Nanobody replacements against a LuxR-type helix-turn-helix domain

The target is an HTH luxR-type domain-containing protein from Bacillales.

Target sequence: MKSDGKEYGLTKRELEILNLLSQGIRYKTIASKLYLSNGTVRNYASTLYDKLEVKNQEEAVQKARDTGLLS

Starting nanobody, numbered sequentially along the chain: QVQLQESGGGLVQPGGSLRLSCAASGSISSIDAVGWYRQAPGKQREPVAISFPGGNTDYAEPVKGRFTISRDNAQNKVYLQMNSLKPEDTAVYYCWLDDYRTYSDSWGQGTQVTVSS

Folding the sequences together gives this model.
Amino acid sequence: MKSDGKEYGLTKRELEILNLLSQGIRYKTIASKLYLSNGTVRNYASTLYDKLEVKNQEEAVQKARDTGLLS
Amino acid sequence: QVQLQESGGGLVQPGGSLRLSCAASGSISSIDAVGWYRQAPGKQREPVAISFPGGNTDYAEPVKGRFTISRDNAQNKVYLQMNSLKPEDTAVYYCWLDDYRTYSDSWGQGTQVTVSS
């Protein structure tokens, strides 16, 4: 079941980063793909973890899978 | 639809300071990311400073220690204090909002900053 993340308050960029993290793509590669700094990607990740009410990447990916946030 | 309007750009000598302001026509949510991008002649638009929910910030390496972003969600304003300006800071500076309600980003029209002796 797929969701666009609005019910968690995710922005478009936050959902995009979540999808890349779920594919196992490292922060440095995400930063390069999106023309962002590593610090910016870390801050996005921290923000989306807070919105999903999880503590880390592993929990975020699992919650996204369970709730249908992943494409 | 939130509209963004920058002000405070201009011509300044190296070592000088400018303060950019961005006024939003609607509310800036506490869970939005807001910030500033710039585009120098012949270069891609790049992030300069981003303010995240919860108060975390990130700066591009060339501006760290010289630029400071701040946001006032109650007044729907974002600021960029630029100190110790260098010729390589010359660019059009854009206010930017990652708006969760519209599931899109919003951009201002840009304000020119020129650092030249």
């Amino acid at each position: 079941m797929k969701s666009d993340g609005k019910e968690y308050g995710l922005t478009k960029r936050e959902l995009e980063i979540l999808n890349l993290l779920s594919q196992g793509i490292r922060y440095k590669t995400i930063a390069s793909k999106l023309y962002l700094s590593n610090g910016t990607v870390r801050n996005y990740a921290s923000t989306l973890y807070d919105k999903l009410e999880v503590k880390n990447q592993e929990e975020a990916v699992q919650k996204a899978r369970d709730t249908g946030l992943l494409s | 639809q939130v509209q963004l309007q920058e002000s405070g750009g201009g011509l300044v000598q190296p070592g000088g300071s400018l303060r950019l302001s961005c006024a939003a026509s609607g509310s800036i949510s506490s869970i939005d990311a807001v910030g500033w991008y710039r585009q120098a002649p012949g270069k891609q638009r790049e992030p300069v400073a981003i303010s995240f929910p919860g108060g975390n910030t990130d700066y591009a390496e060339p501006v760290k220690g010289r630029f400071t972003i701040s946001r006032d969600n109650a007044q729907n304003k974002v600021y960029l204090q630029m100190n110790s300006l260098k010729p390589e800071d010359t660019a059009v500076y854009y206010c930017w909002l990652d708006d969760y309600r519209t599931y899109s980003d919003s951009w201002g029209q840009g304000t020119q900053v020129t650092v030249s002796s």

All structures and effects on binding described here are a prediction model's estimates, not measurements.

1. What happens when W96F and Y103V put smaller side chains into the nanobody's CDR3? The starting design has no reliable placement on the target, so neither old residue has known partners. The variant is predicted to bind worse. Its placement is also uncertain, leaving no contacts to explain the result.

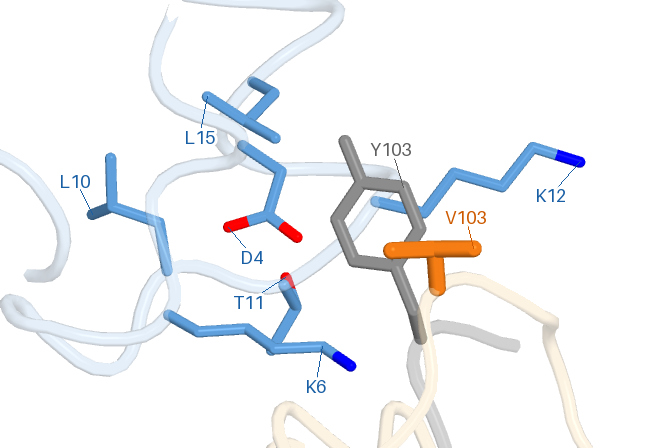
Y103V near target K6, T11, K12 and L15, with the old side chain in gray, the new one in orange and target residues in blue. The close-ups each come from a single predicted structure, whose polar contacts are dashed; only those that persist from model to model count as bonds in the text.

2. How does the starting design respond to P53E in CDR2 with W96M in CDR3? These exchange a rigid proline for an acid and an aromatic ring for a flexible chain, at positions with no established contacts. The calculation disfavors the pair. No dependable pose emerges, and the replacements cannot be judged separately.

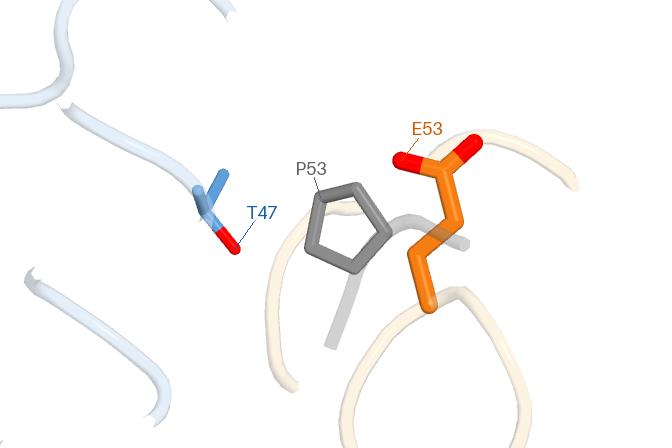
P53E near target T47.

3. What does D58Q do in CDR2? It swaps an aspartate, whose partners are unknown, for a longer, neutral amide. Predicted binding is weaker than for the starting design. The model still cannot place the nanobody, so the cause is unclear.

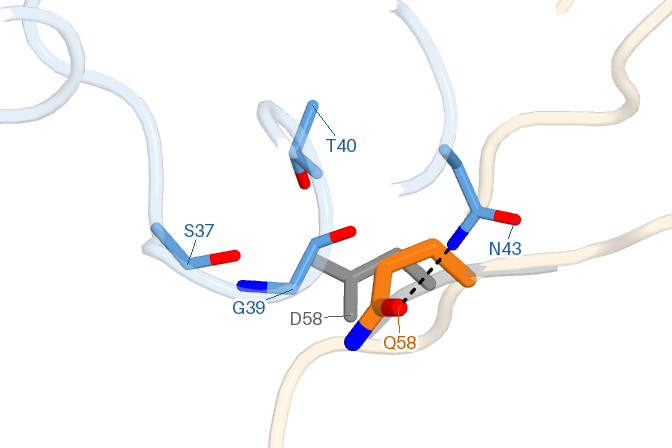
D58Q near target S37, G39, T40 and N43.

4. And if D58G removes that side chain altogether? The starting aspartate again has no assignable contacts. This variant is predicted to bind worse and has no settled pose. Removing the charge, by either route, is evidently not enough to anchor the starting design.

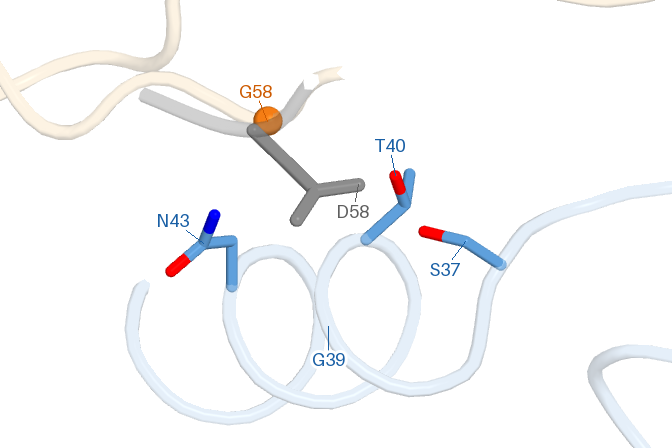
D58G near target S37, G39, T40 and N43.

5. What comes of I31V in CDR1 together with Y100R in CDR3? One shortens a hydrophobic side chain and the other trades a ring for a positive charge, with neither old residue reliably located against the target. The pair is predicted to be damaging. Without a credible complex there is no structural explanation, and the starting design remains the best design so far.

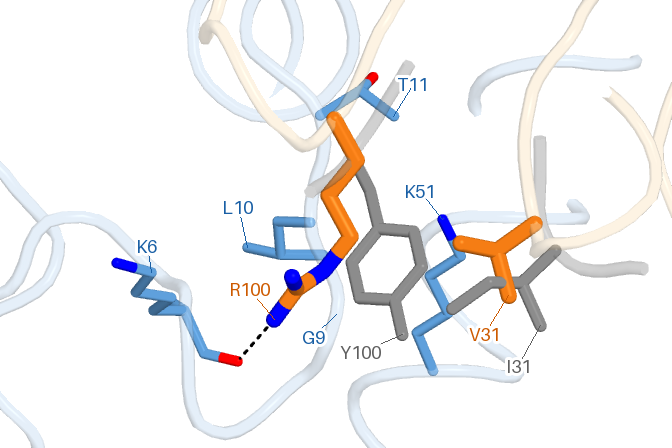
I31V and Y100R near target K6, G9, L10, T11 and K51.

6. How do I31K and A33N, both in CDR1, affect the complex? They replace nonpolar residues of unknown contacts with polar ones. Predicted binding is stronger, and both are carried forward. The nanobody now has a confident pose: K31 rests against target G9 and hydrogen-bonds through its backbone to target K51, while N33 hydrogen-bonds to target T11 and E14. Alanine has no side-chain group able to make such bonds, so the amide may help fix the orientation, although neither replacement is tested alone.

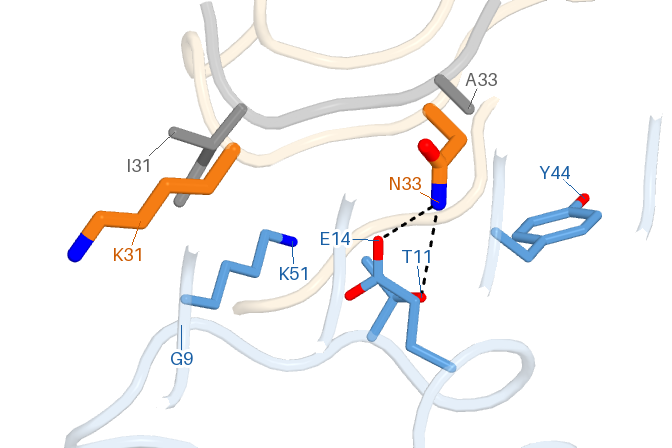
I31K and A33N near target G9, T11, E14, Y44 and K51.

7. What is the effect of F52I in CDR2 with D98G in CDR3? In the best design so far, F52 lies against N43 and Y44 on a target helix, and D98 touches and hydrogen-bonds to T11 in a target loop. The variant is predicted to bind far worse. It loses its defined pose, plausibly because a flat packing surface and a polar anchor disappear together.

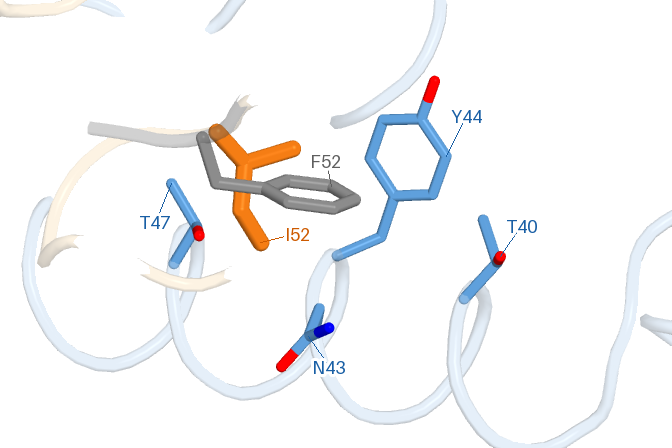
F52I overlaid on the earlier design's pose, near target T40, N43, Y44 and T47.

8. What if D58Q is now combined with D98E? Binder D58 hydrogen-bonds to target S37 and T40 and presses against T40, while binder D98 engages target T11. The calculation favors this variant, which becomes the best design so far. Q58 trades the old bonds for packing against target G39 and T40 and a hydrogen bond to N43. E98 keeps T11, packs against and bonds to target Y44, and also bonds to the backbone of target R13. Each side chain is one carbon longer, and that reach probably brings in the new partners. D58Q fared differently in variant 3, so its value may depend on D98E or on an established pose.

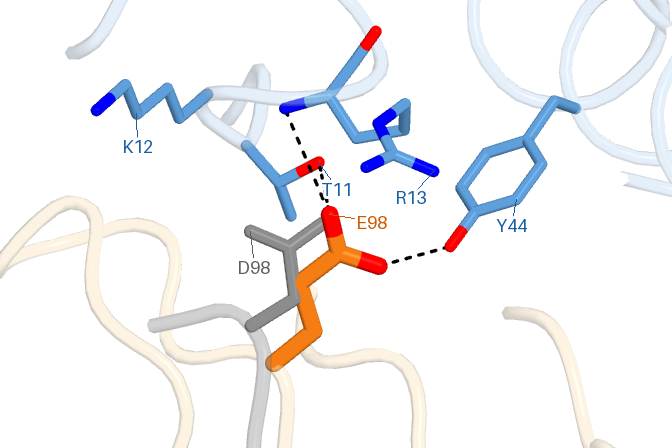
D98E near target T11, K12, R13 and Y44.

9. How does F52R fare alongside Y103V? Binder F52 covers target N43 and Y44, while binder Y103 lies along target D4, K6, T11 and K12 and hydrogen-bonds to the D4 backbone. Predicted binding is much weaker. The model no longer places the nanobody with confidence. A charged, flexible arginine may be a poor substitute for the phenyl ring, but the valine could also contribute.

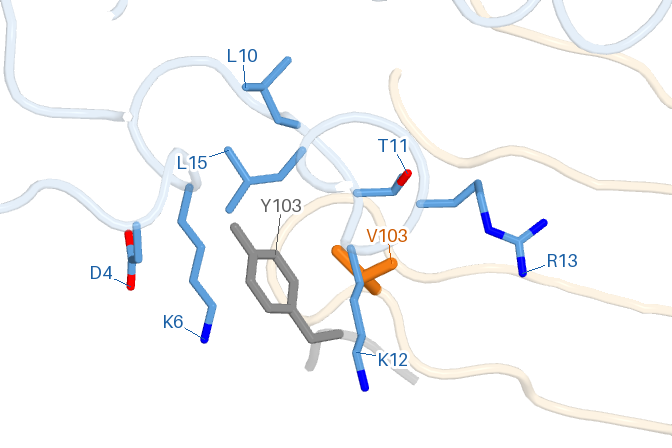
Y103V overlaid on the earlier design's pose, near target D4, K6, T11 and K12.

10. What follows from I50E in CDR2 and Y100N in CDR3? I50 only grazes target T40, whereas Y100 sits against the target loop at G9 and T11. The pair is predicted to destabilize the complex severely. No reliable pose remains. Asparagine may cover too little of the loop, or an acid may be costly in the isoleucine's place, and this variant cannot tell those apart.

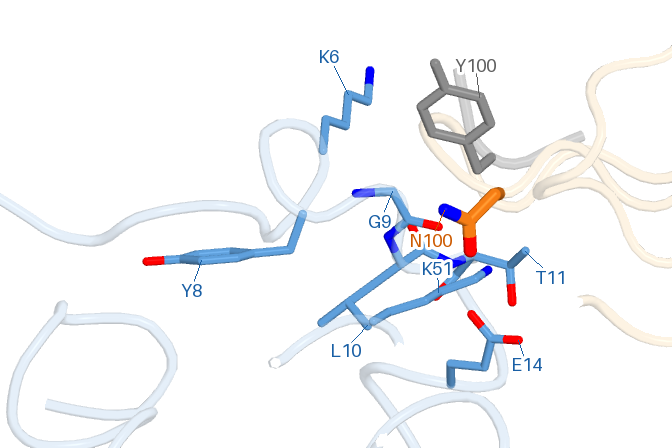
Y100N overlaid on the earlier design's pose, near target G9, L10 and T11.

11. What do N33P and E98D do together? Binder N33 now hydrogen-bonds to target E14, and binder E98 reaches target T11, Y44 and the R13 backbone. The variant is disfavored by the calculation. P33 leans on target Y44 but cannot donate a hydrogen bond to E14, and D98 retains only T11. Bonds appear elsewhere, from binder N56 to target N43 and from binder Y103 to the backbone of target G5, but apparently do not make up for the losses.

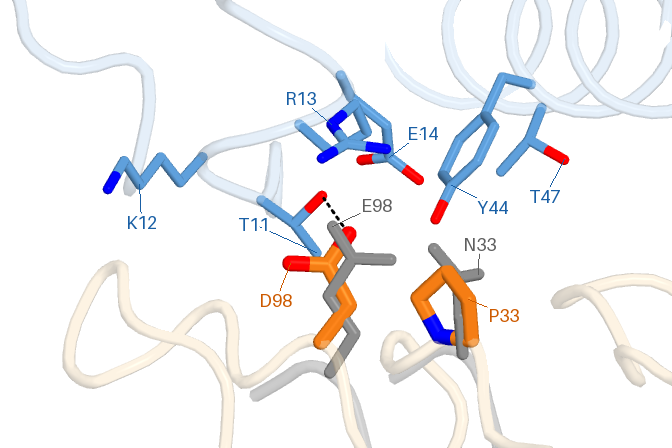
N33P and E98D near target T11, R13, E14 and Y44.

12. What changes when Y100F removes a hydroxyl from CDR3? The tyrosine rests on target G9 and T11. The replacement is predicted to be tolerated, with essentially no change, and the best design so far keeps Y100. Phenylalanine makes the same contacts, suggesting that the ring matters more than its hydroxyl. Binder Y103 loses its bond to the target D4 backbone at no evident cost.

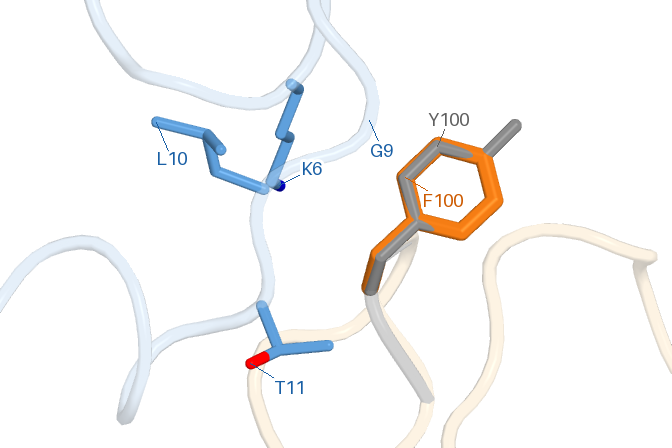
Y100F near target K6, G9, L10 and T11.

13. How does histidine behave at both sites, in F52H and Y100H? Binder F52 packs against target N43 and Y44, and binder Y100 against target G9 and T11. The variant is predicted to bind much worse. Its placement becomes uncertain. Histidine is aromatic but smaller and more polar, so at least one site probably needs a larger or more hydrophobic ring.

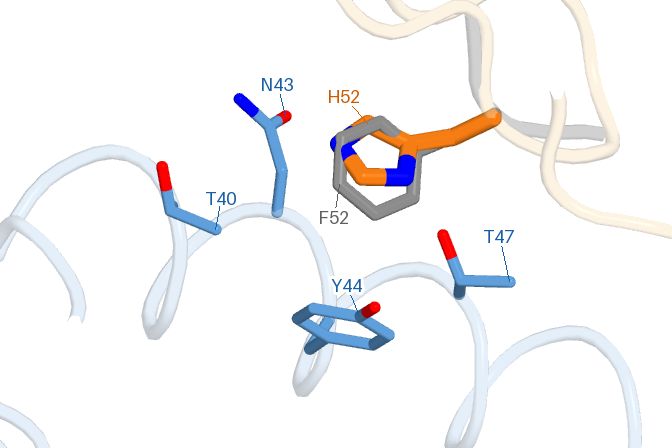
F52H overlaid on the earlier design's pose, near target T40, N43, Y44 and T47.

14. What does N56K do in CDR2? The asparagine makes only glancing contact with target N43 and S46. Lysine is predicted to stabilize the complex and is kept. It lies against target S46 and forms a salt bridge with target D50, one helical turn farther along. Its length and positive charge likely let it use an acidic partner that asparagine leaves free.

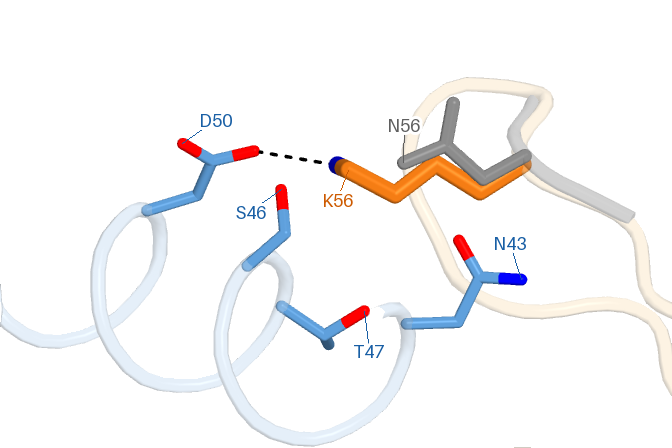
N56K near target N43, S46, T47 and D50.

15. What happens when Y103D puts a small acid in CDR3? At this stage the tyrosine packs against target K6, T11, K12 and L15. The replacement is predicted to be advantageous and joins the best design so far. D103 merely brushes target K6 and K12, so direct contacts do not explain the gain. A negative charge may suit those lysines, though no salt bridge is modelled. The tyrosine's packing appears dispensable, which makes the earlier Y103V pairs hard to blame on its loss alone.

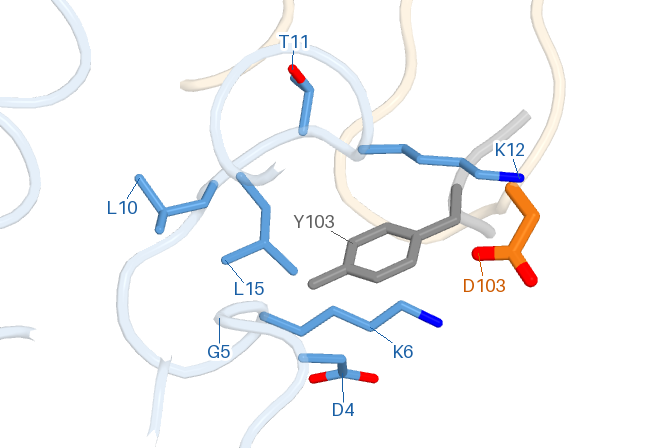
Y103D near target K6, T11, K12 and L15.

16. How does the CDR1 replacement N33F fare? The asparagine hydrogen-bonds to target E14. Predicted binding is far weaker. The nanobody has no convincing pose, perhaps because the bulky ring crowds the site and offers the glutamate no donor. Proline, in variant 11, also gave up that bond.

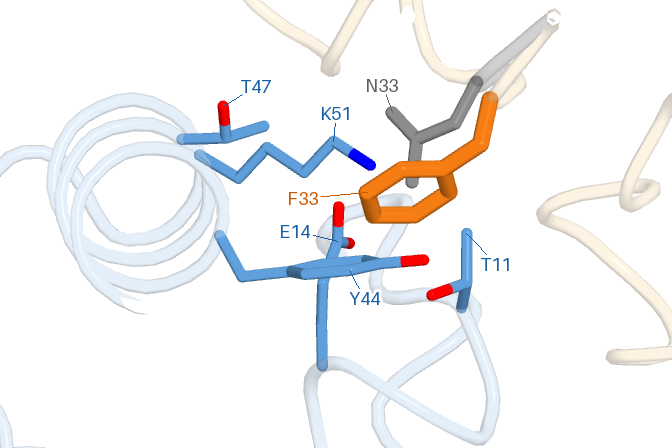
N33F overlaid on the earlier design's pose, near target T11, E14, Y44 and K51.

17. What does E98D do by itself? The binder's glutamate packs against and hydrogen-bonds to target T11 and Y44. The replacement is predicted to be very damaging. Aspartate holds T11 but loses Y44, and a new backbone hydrogen bond between binder D103 and target K12 does not compensate. Since the charge is unchanged, reach is the likely explanation. This also suggests that D98E contributed in variant 8.

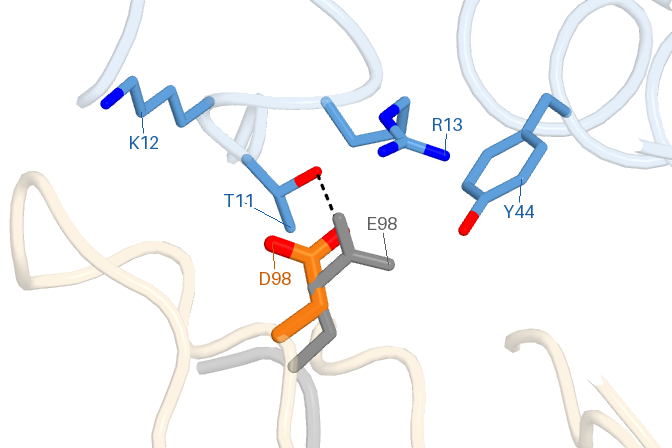
E98D near target T11, K12, R13 and Y44.

18. What is the effect of K56Y in CDR2? The lysine lies along target S46 and pairs with target D50. The calculation strongly disfavors tyrosine. A confident pose is lost, which the missing salt bridge alone may not explain, since the neutral N56 supported one. The bulky, rigid ring may also fit poorly against the helix.

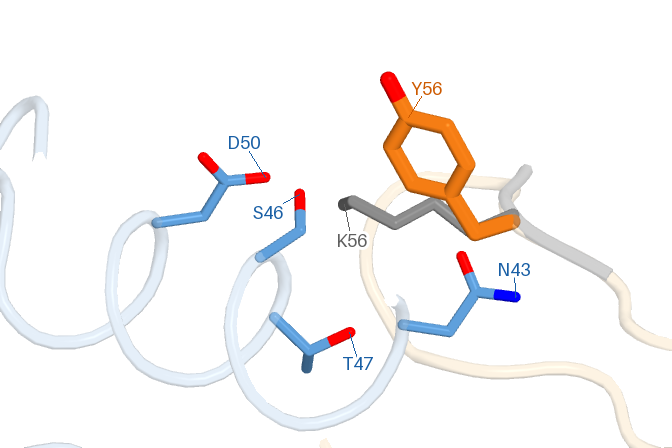
K56Y overlaid on the earlier design's pose, near target N43, S46, T47 and D50.

The best design overall is variant 15, carrying I31K, A33N, N56K, D58Q, D98E and Y103D. It has a confidently modelled interface and is predicted to bind far better than the starting nanobody.

Final sequence: QVQLQESGGGLVQPGGSLRLSCAASGSISSKDNVGWYRQAPGKQREPVAISFPGGKTQYAEPVKGRFTISRDNAQNKVYLQMNSLKPEDTAVYYCWLEDYRTDSDSWGQGTQVTVSS

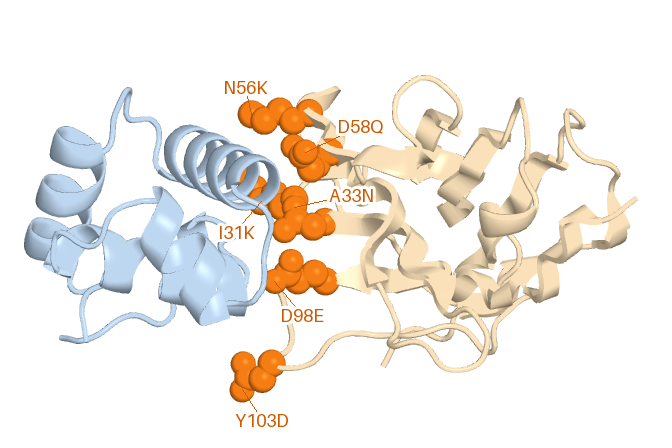
The whole final complex, with the target in pale blue, the nanobody in pale orange and side chains that differ from the start as orange spheres.

The predictions favor a binder that spans the target's G9 to E14 stretch and its helix from G39 to K51. Single replacements give the clearest guidance: glutamate at binder position 98, long enough to join target T11 and Y44; lysine at 56 to pair with target D50; and a small hydrogen-bond donor, asparagine, at 33 for target E14. At 103 they prefer aspartate to tyrosine, for reasons the contacts leave open. At 100, either tyrosine or phenylalanine can cover target G9 and T11.

Paired replacements give less certain support to phenylalanine at binder position 52 against target N43 and Y44, glutamine at 58 for target G39, T40 and N43, and lysine at 31 beside target K51. The modelled interface also uses binder P53 against target T47, and backbone hydrogen bonds from binder T57 to target N43 and from binder R101 to target K6.

The calculations advise against shortening binder E98 or putting bulky rings at 33 or 56. Every variant that gives up the six-membered ring at 52 or 100 is also disfavored, though always with a second replacement present.